Biochemist: The target is a DUF3221 domain-containing protein from Ignatzschineria, with this sequence: MKKLMLIGSTLLLLAGCATGLEDGLGSYSGKGKVVSIVMNEEGNSEIDVETADKKHIPVIVSGEATVYPGQEVSIKRNSRGFGSVTAL

The starting nanobody is: EVQLVESGGGLVQPGGSLRLSCAASGFTISTAMMAWYRQAPGKGRELVAGITLRGITNYADSVKGRFTISRDNAKNTLYLQMNSLRPEDTAVYYCAAFDLSRRSGGGPIEYWGQGTLVTVSS

Predicted starting complex, target first:
């Protein structure tokens, strides 16, 4: 068995530049479940979190991520997406 | 072709130990976040332990102090040392790798093994 697929929800957010995300979502604090993690060109991690109402909230954290897909988390992000993701 | 192949599961008595291995082929584990997940009958899959590219480890509260995740990059193999096993640890254990590419043709890439059964029972 292997791997599979990659369909997740579309986090169509643009690749962040050094100043963060320009996704229009604004500041956010809430809870959710980690869907995926990627590392951006600056070496920070962009973590996609799905909330209970099925919204996808990206958060940029400094350096490598220490949370994993499927974990329940508390998140905070500013209007450019920088913030924290903490396992519950 | 990427493959993750788990081994080392089996039947063990409470208080016993097992060491799980996950041999990877088709990619180099040193460039991925690696993890062990488990799924008990009738339950969802849950994170057991993870190890980042720089070696930072993360453990579920239920296994802290008893389980140790590690990797050997030269052998391209991930390990889980499981000590002081309990009946509640009975599950299929899965190796997982998470590619950190930001935009590799449509998003994040995950690889999963087929799982190895651990049964803790008298």

Structural biologist: Every structure and effect here is computed by a prediction model, not measured.

Biochemist: Numbering straight along each chain, is a nanobody with T52Y and R54A predicted to bind better or worse?

Structural biologist: Far worse, and it has no reliable pose. In the parent, both CDR2 residues lie against target E64 and hydrogen-bond to it, R54 through its backbone. Disturbing that grip may be the cause, but either mutation could be responsible.

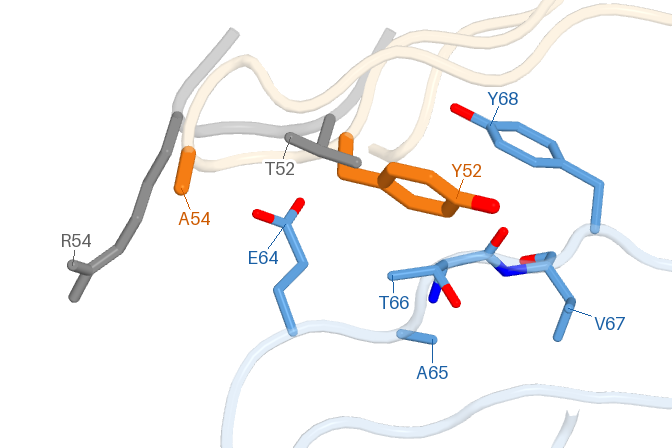
T52Y and R54A near target E64 to Y68, with old side chains gray, new ones orange and target residues blue. Throughout, dashed lines are the polar contacts of just the one model drawn; the discussion ignores those that don't recur across predictions.

Biochemist: Does M33W improve the predicted affinity?

Structural biologist: No, it drops sharply. M33, in CDR1, nestles against target I37, A65 and Y68, whereas the tryptophan design finds no convincing placement. I infer that a flexible methionine fits where a rigid double ring cannot.

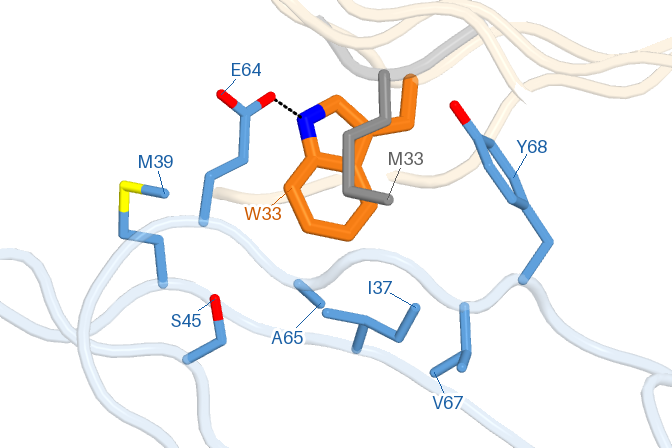
M33W among target I37, A65 and Y68.

Biochemist: If I introduce M33Y and G50I, does modelled binding go down?

Structural biologist: Yes, a long way, and the pose becomes uncertain. Another ring replaces the methionine, while G50 in CDR2, which only grazes target Y68, gains a branched side chain. Either could crowd that tyrosine.

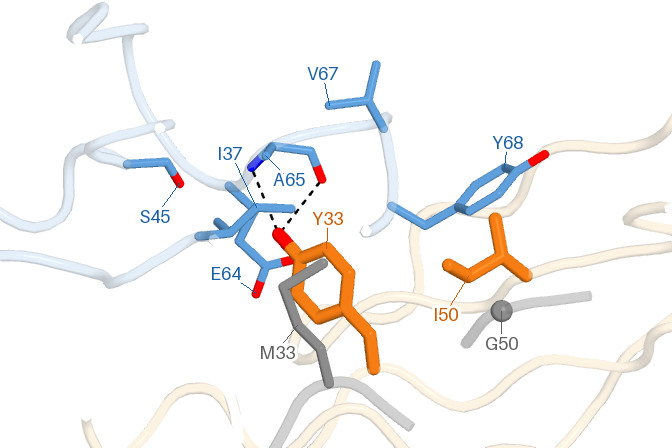
M33Y and G50I with target I37, A65 and Y68.

Biochemist: I'm considering T52L with Y111W. Better or worse than the parent?

Structural biologist: Much worse, by prediction, with no dependable pose. Leucine lacks the hydroxyl that T52 offers target E64. Y111, in CDR3, has no lasting target contact, so I suspect T52L, though the pair doesn't isolate it.

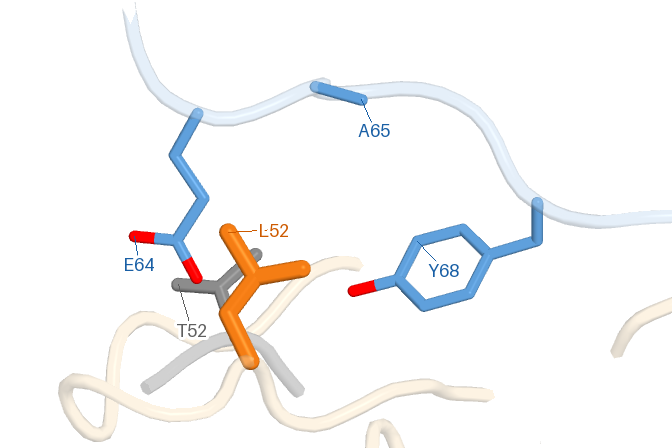
T52L beside target E64, A65 and Y68.

Biochemist: Would M33W with I56Y raise the expected affinity?

Structural biologist: No, it falls steeply, and the binder can't be placed with confidence. In the parent, I56 of CDR2 just brushes target E64 and T66. Since M33W is damaging alone, this says little about I56Y.

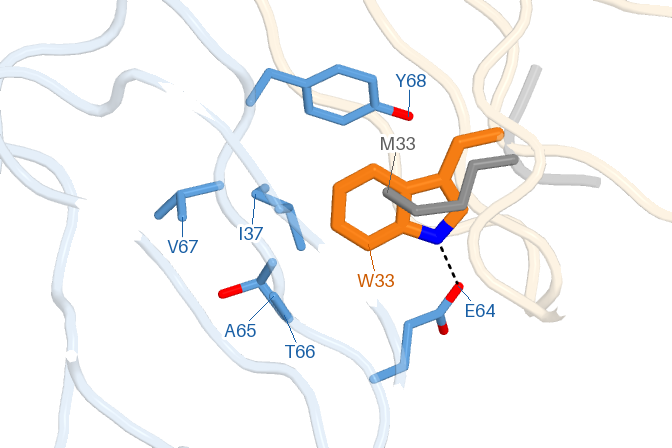
M33W near target I37, A65, T66 and Y68.

Biochemist: Does R102Y lower predicted binding?

Structural biologist: No, it goes up, and this design becomes the parent. R102, in CDR3, rests on target V38 and N40. The tyrosine makes no steady contact in this design, and binder M33 loses its packing on target I37, so the contacts don't explain the gain.

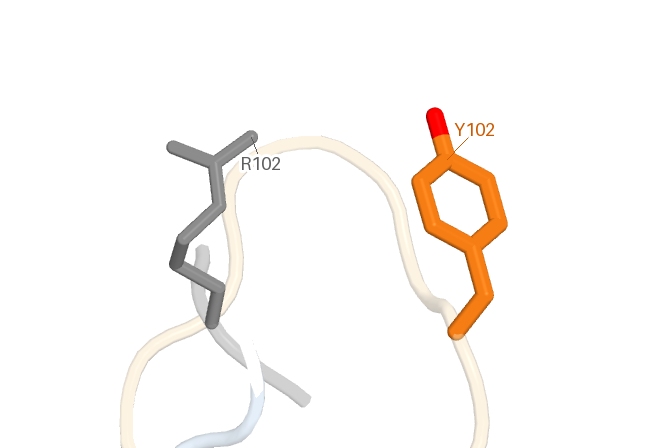
R102Y, with the old binder laid onto the new pose.

Biochemist: How do L100V and P108S together compare with that parent?

Structural biologist: Better; predicted binding improves, and both CDR3 mutations carry forward. L100 packs against target I37 and M39; in the shifted pose, valine keeps I37 and makes a backbone-to-backbone hydrogen bond with M39. P108 lies on target S36 and V38, whereas serine hydrogen-bonds to the I37 backbone. Binder M33 also regains target I37. Serine has a backbone NH and a hydroxyl that proline lacks, which may suit this target strand, but I can't apportion the credit.

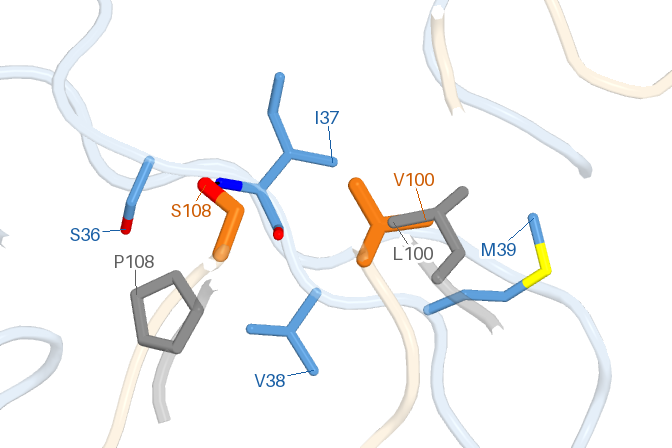
L100V and P108S along target S36 to M39, with the old binder laid onto the new pose.

Biochemist: Do R54S and N58V improve computed affinity?

Structural biologist: Yes, and both join the parent. S54 keeps the backbone hydrogen bond to target E64 and trades arginine's packing for another hydrogen bond. V58 gives up asparagine's bond to the target T66 backbone and packs against T66 and Y68. Nearby, binder I56 settles onto T66, while binder L53 loses its backbone bond to E64. A hydroxyl suits a carboxylate and valine suits an aromatic ring, so either mutation might help.

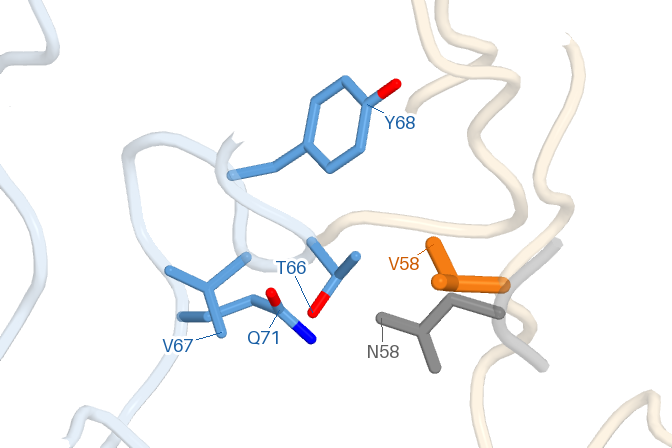
N58V beside target T66, V67, Y68 and Q71.

Biochemist: If I add G50P and L53W, does expected binding fall?

Structural biologist: Yes, heavily, leaving no credible pose. G50 and L53 only skim target Y68 and E64, respectively. Proline may distort the CDR2 backbone, or tryptophan may lack room.

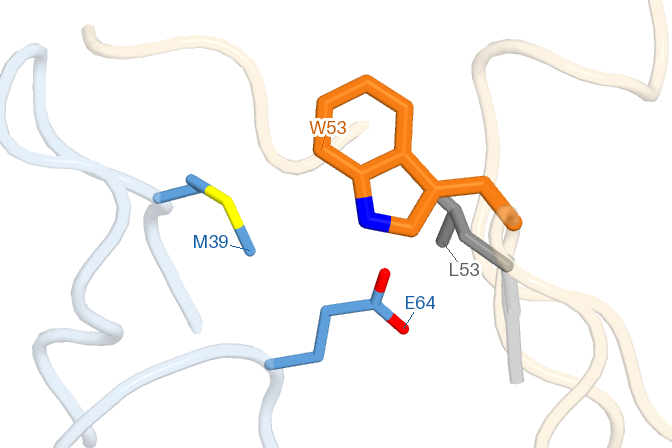
L53W with target M39 and E64.

Biochemist: Suppose I order F98K with S101W. Better or worse?

Structural biologist: Far worse in the prediction. F98, in CDR3, covers target Y68 and P69; lysine retains only P69. W101 packs against target M39, which serine scarcely reaches, and binder L53 regains its E64 bond, but binder S108 loses a hydrogen bond and packing at target I37. Replacing an aromatic partner of Y68 with a charge is a plausible cost.

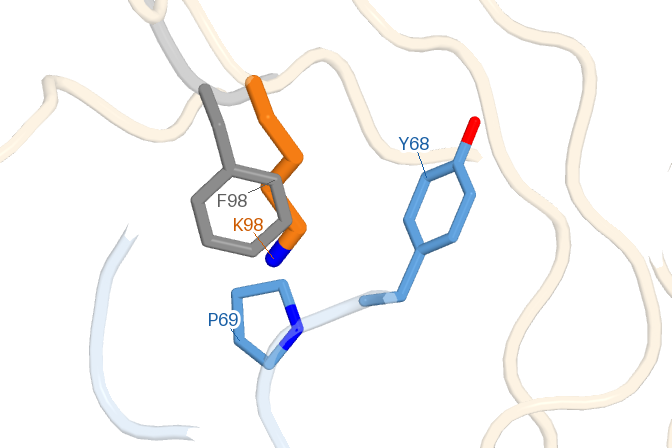
F98K beside target Y68 and P69.

Biochemist: Is M33E expected to improve affinity?

Structural biologist: No, it drops greatly. Of methionine's target partners, I37, A65 and Y68, glutamate keeps only Y68, and it sits near the like charge of target E64. The pose shifts, and binder T52, I56 and S108 lose packing too. Repulsion and lost hydrophobic contact probably both contribute.

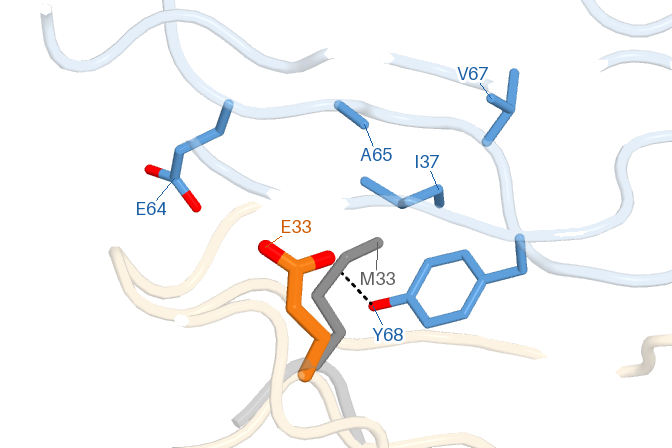
M33E among target I37, E64, A65 and Y68.

Biochemist: With M34V and T52Y, does modelled binding go down?

Structural biologist: Yes, by a lot. Binder position 34 keeps its backbone bond to target Y68. Y52 adds packing on Y68 and a bond to the target T66 backbone, but loses threonine's bond to E64. Although binder L53 regains its E64 bond, M33 comes off target A65, and I56 and V58 come off T66. The ring may gain contacts at its neighbours' expense, though M34V could matter too.

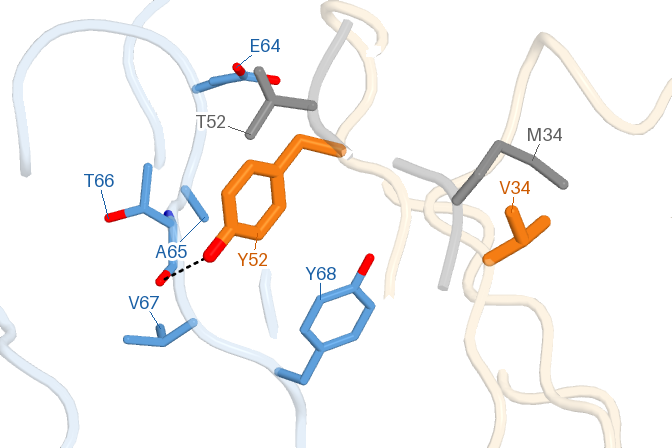
T52Y and M34V near target E64 to Y68.

Biochemist: Is S101I better or worse than the parent?

Structural biologist: Neither; predicted binding is about the same, so the parent stays. Serine lightly touches target V38 and M39, and isoleucine only brushes M39. The pose shifts and binder S108 loses its packing on target I37, apparently at little cost.

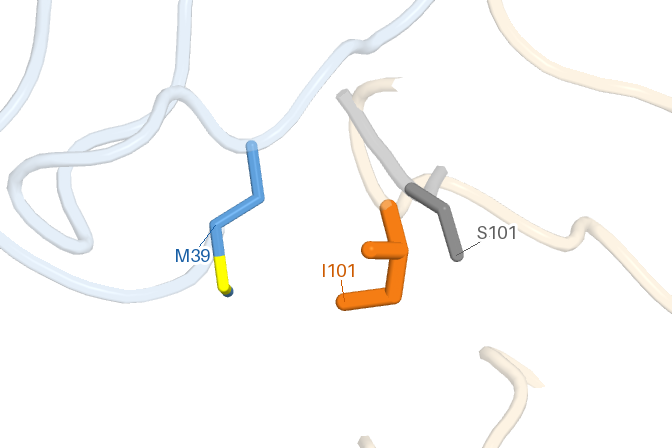
S101I beside target M39.

Biochemist: Does S108G improve computed affinity?

Structural biologist: No, it holds steady, and S108 is kept. Serine hydrogen-bonds to and packs against target I37, while glycine hardly meets I37 or V38. The serine side chain therefore seems dispensable, and the earlier gain may owe more to removing proline or to V100.

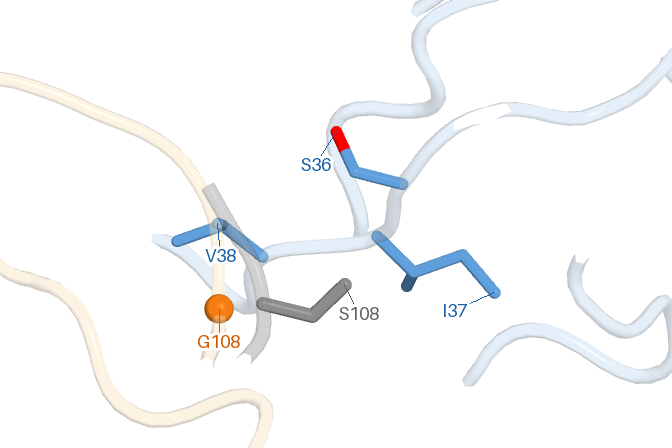
S108G near target S36, I37 and V38.

Biochemist: Do V100W and S108I reduce predicted binding?

Structural biologist: Yes, severely. W100 still touches target M39 but loses the backbone bond to it and the packing on I37. I108 lies on target S36 and I37 without serine's hydrogen bond. The pose shifts, and binder L53 recovers its bond to target E64. The added bulk may stop CDR3 from lying close along the strand.

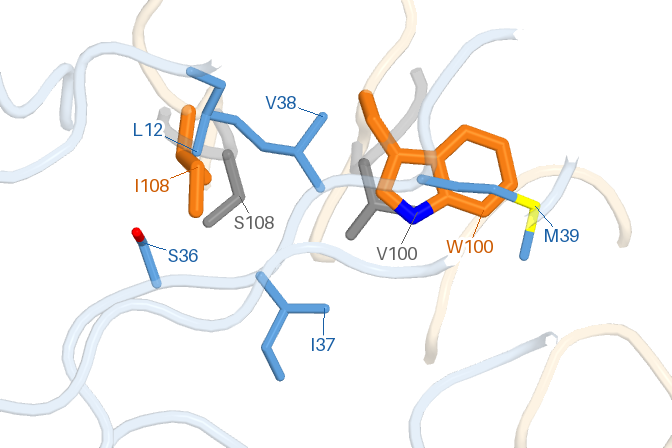
S108I and V100W near target S36 to M39, with the old binder laid onto the new pose.

Biochemist: What about M33E with S104W, better or worse?

Structural biologist: Much worse, as modelled, with no trustworthy pose. S104, in CDR3, has no persistent target contact in the parent. Putting glutamate at the hydrophobic M33 site is harmful alone, so the tryptophan's effect is unclear.

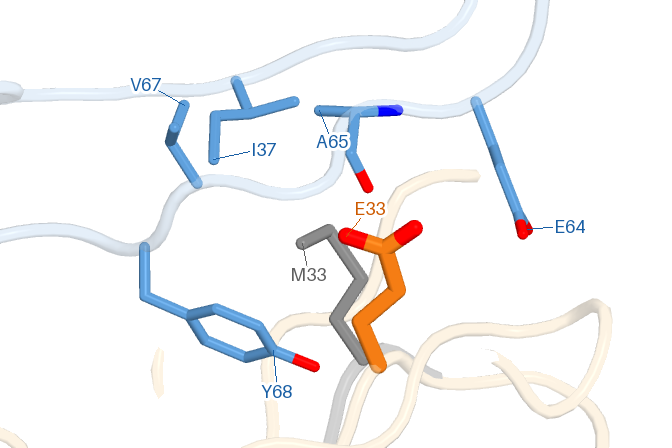
M33E near target I37, E64 and Y68, with the variant laid onto the earlier design's pose.

Biochemist: Would G50F with S54L improve expected affinity?

Structural biologist: No, it falls a long way, and no clear pose emerges. Leucine can't reproduce the S54 side-chain bond to target E64, and phenylalanine may collide with target Y68 where glycine leaves room.

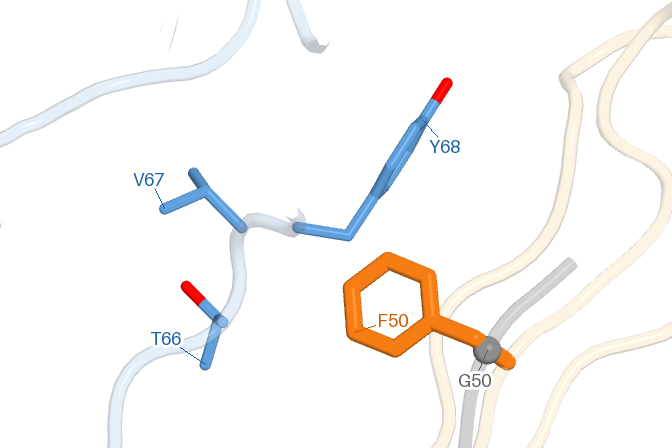
G50F beside target T66, V67 and Y68.

Biochemist: Which design comes out best overall?

Structural biologist: The one carrying R54S, N58V, L100V, R102Y and P108S. It is predicted to bind far better than the start, with a confidently modelled interface: EVQLVESGGGLVQPGGSLRLSCAASGFTISTAMMAWYRQAPGKGRELVAGITLSGITVYADSVKGRFTISRDNAKNTLYLQMNSLRPEDTAVYYCAAFDVSYRSGGGSIEYWGQGTLVTVSS

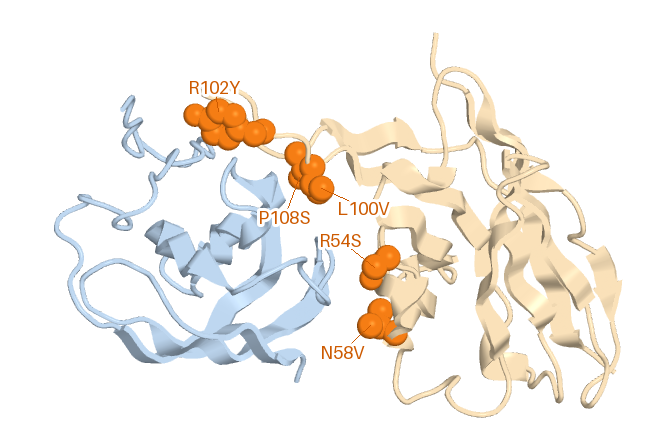
The final complex, with the target pale blue, the binder pale orange and side chains that differ from the start as orange spheres.

Biochemist: So what does this target want from a binder?

Structural biologist: The predictions favor a close, hydrophobic surround for target Y68, supplied by binder M33, A35, L47, V58 and F98. The binder backbone at M34 and I51 hydrogen-bonds to that tyrosine, and framework Y37 bonds to the backbone of target P69. Flexible methionine at binder position 33 has the clearest support, since tryptophan and glutamate each do great harm alone.

At target E64, they favor small hydroxyl residues, binder T52 and S54, with I56 packing on target T66 nearby. Along target I37 to M39, they favor compact CDR3 residues: valine at 100, pairing backbone to backbone, and serine or glycine at 108. Binder position 101 tolerates isoleucine, and Y102 rests on target N40 and E41 in the final model.

They disfavor rings or negative charge at binder position 33. On the weaker evidence of paired mutations, they also disfavor replacing G50, enlarging T52, putting lysine at 98 and adding bulk at 100 and 108.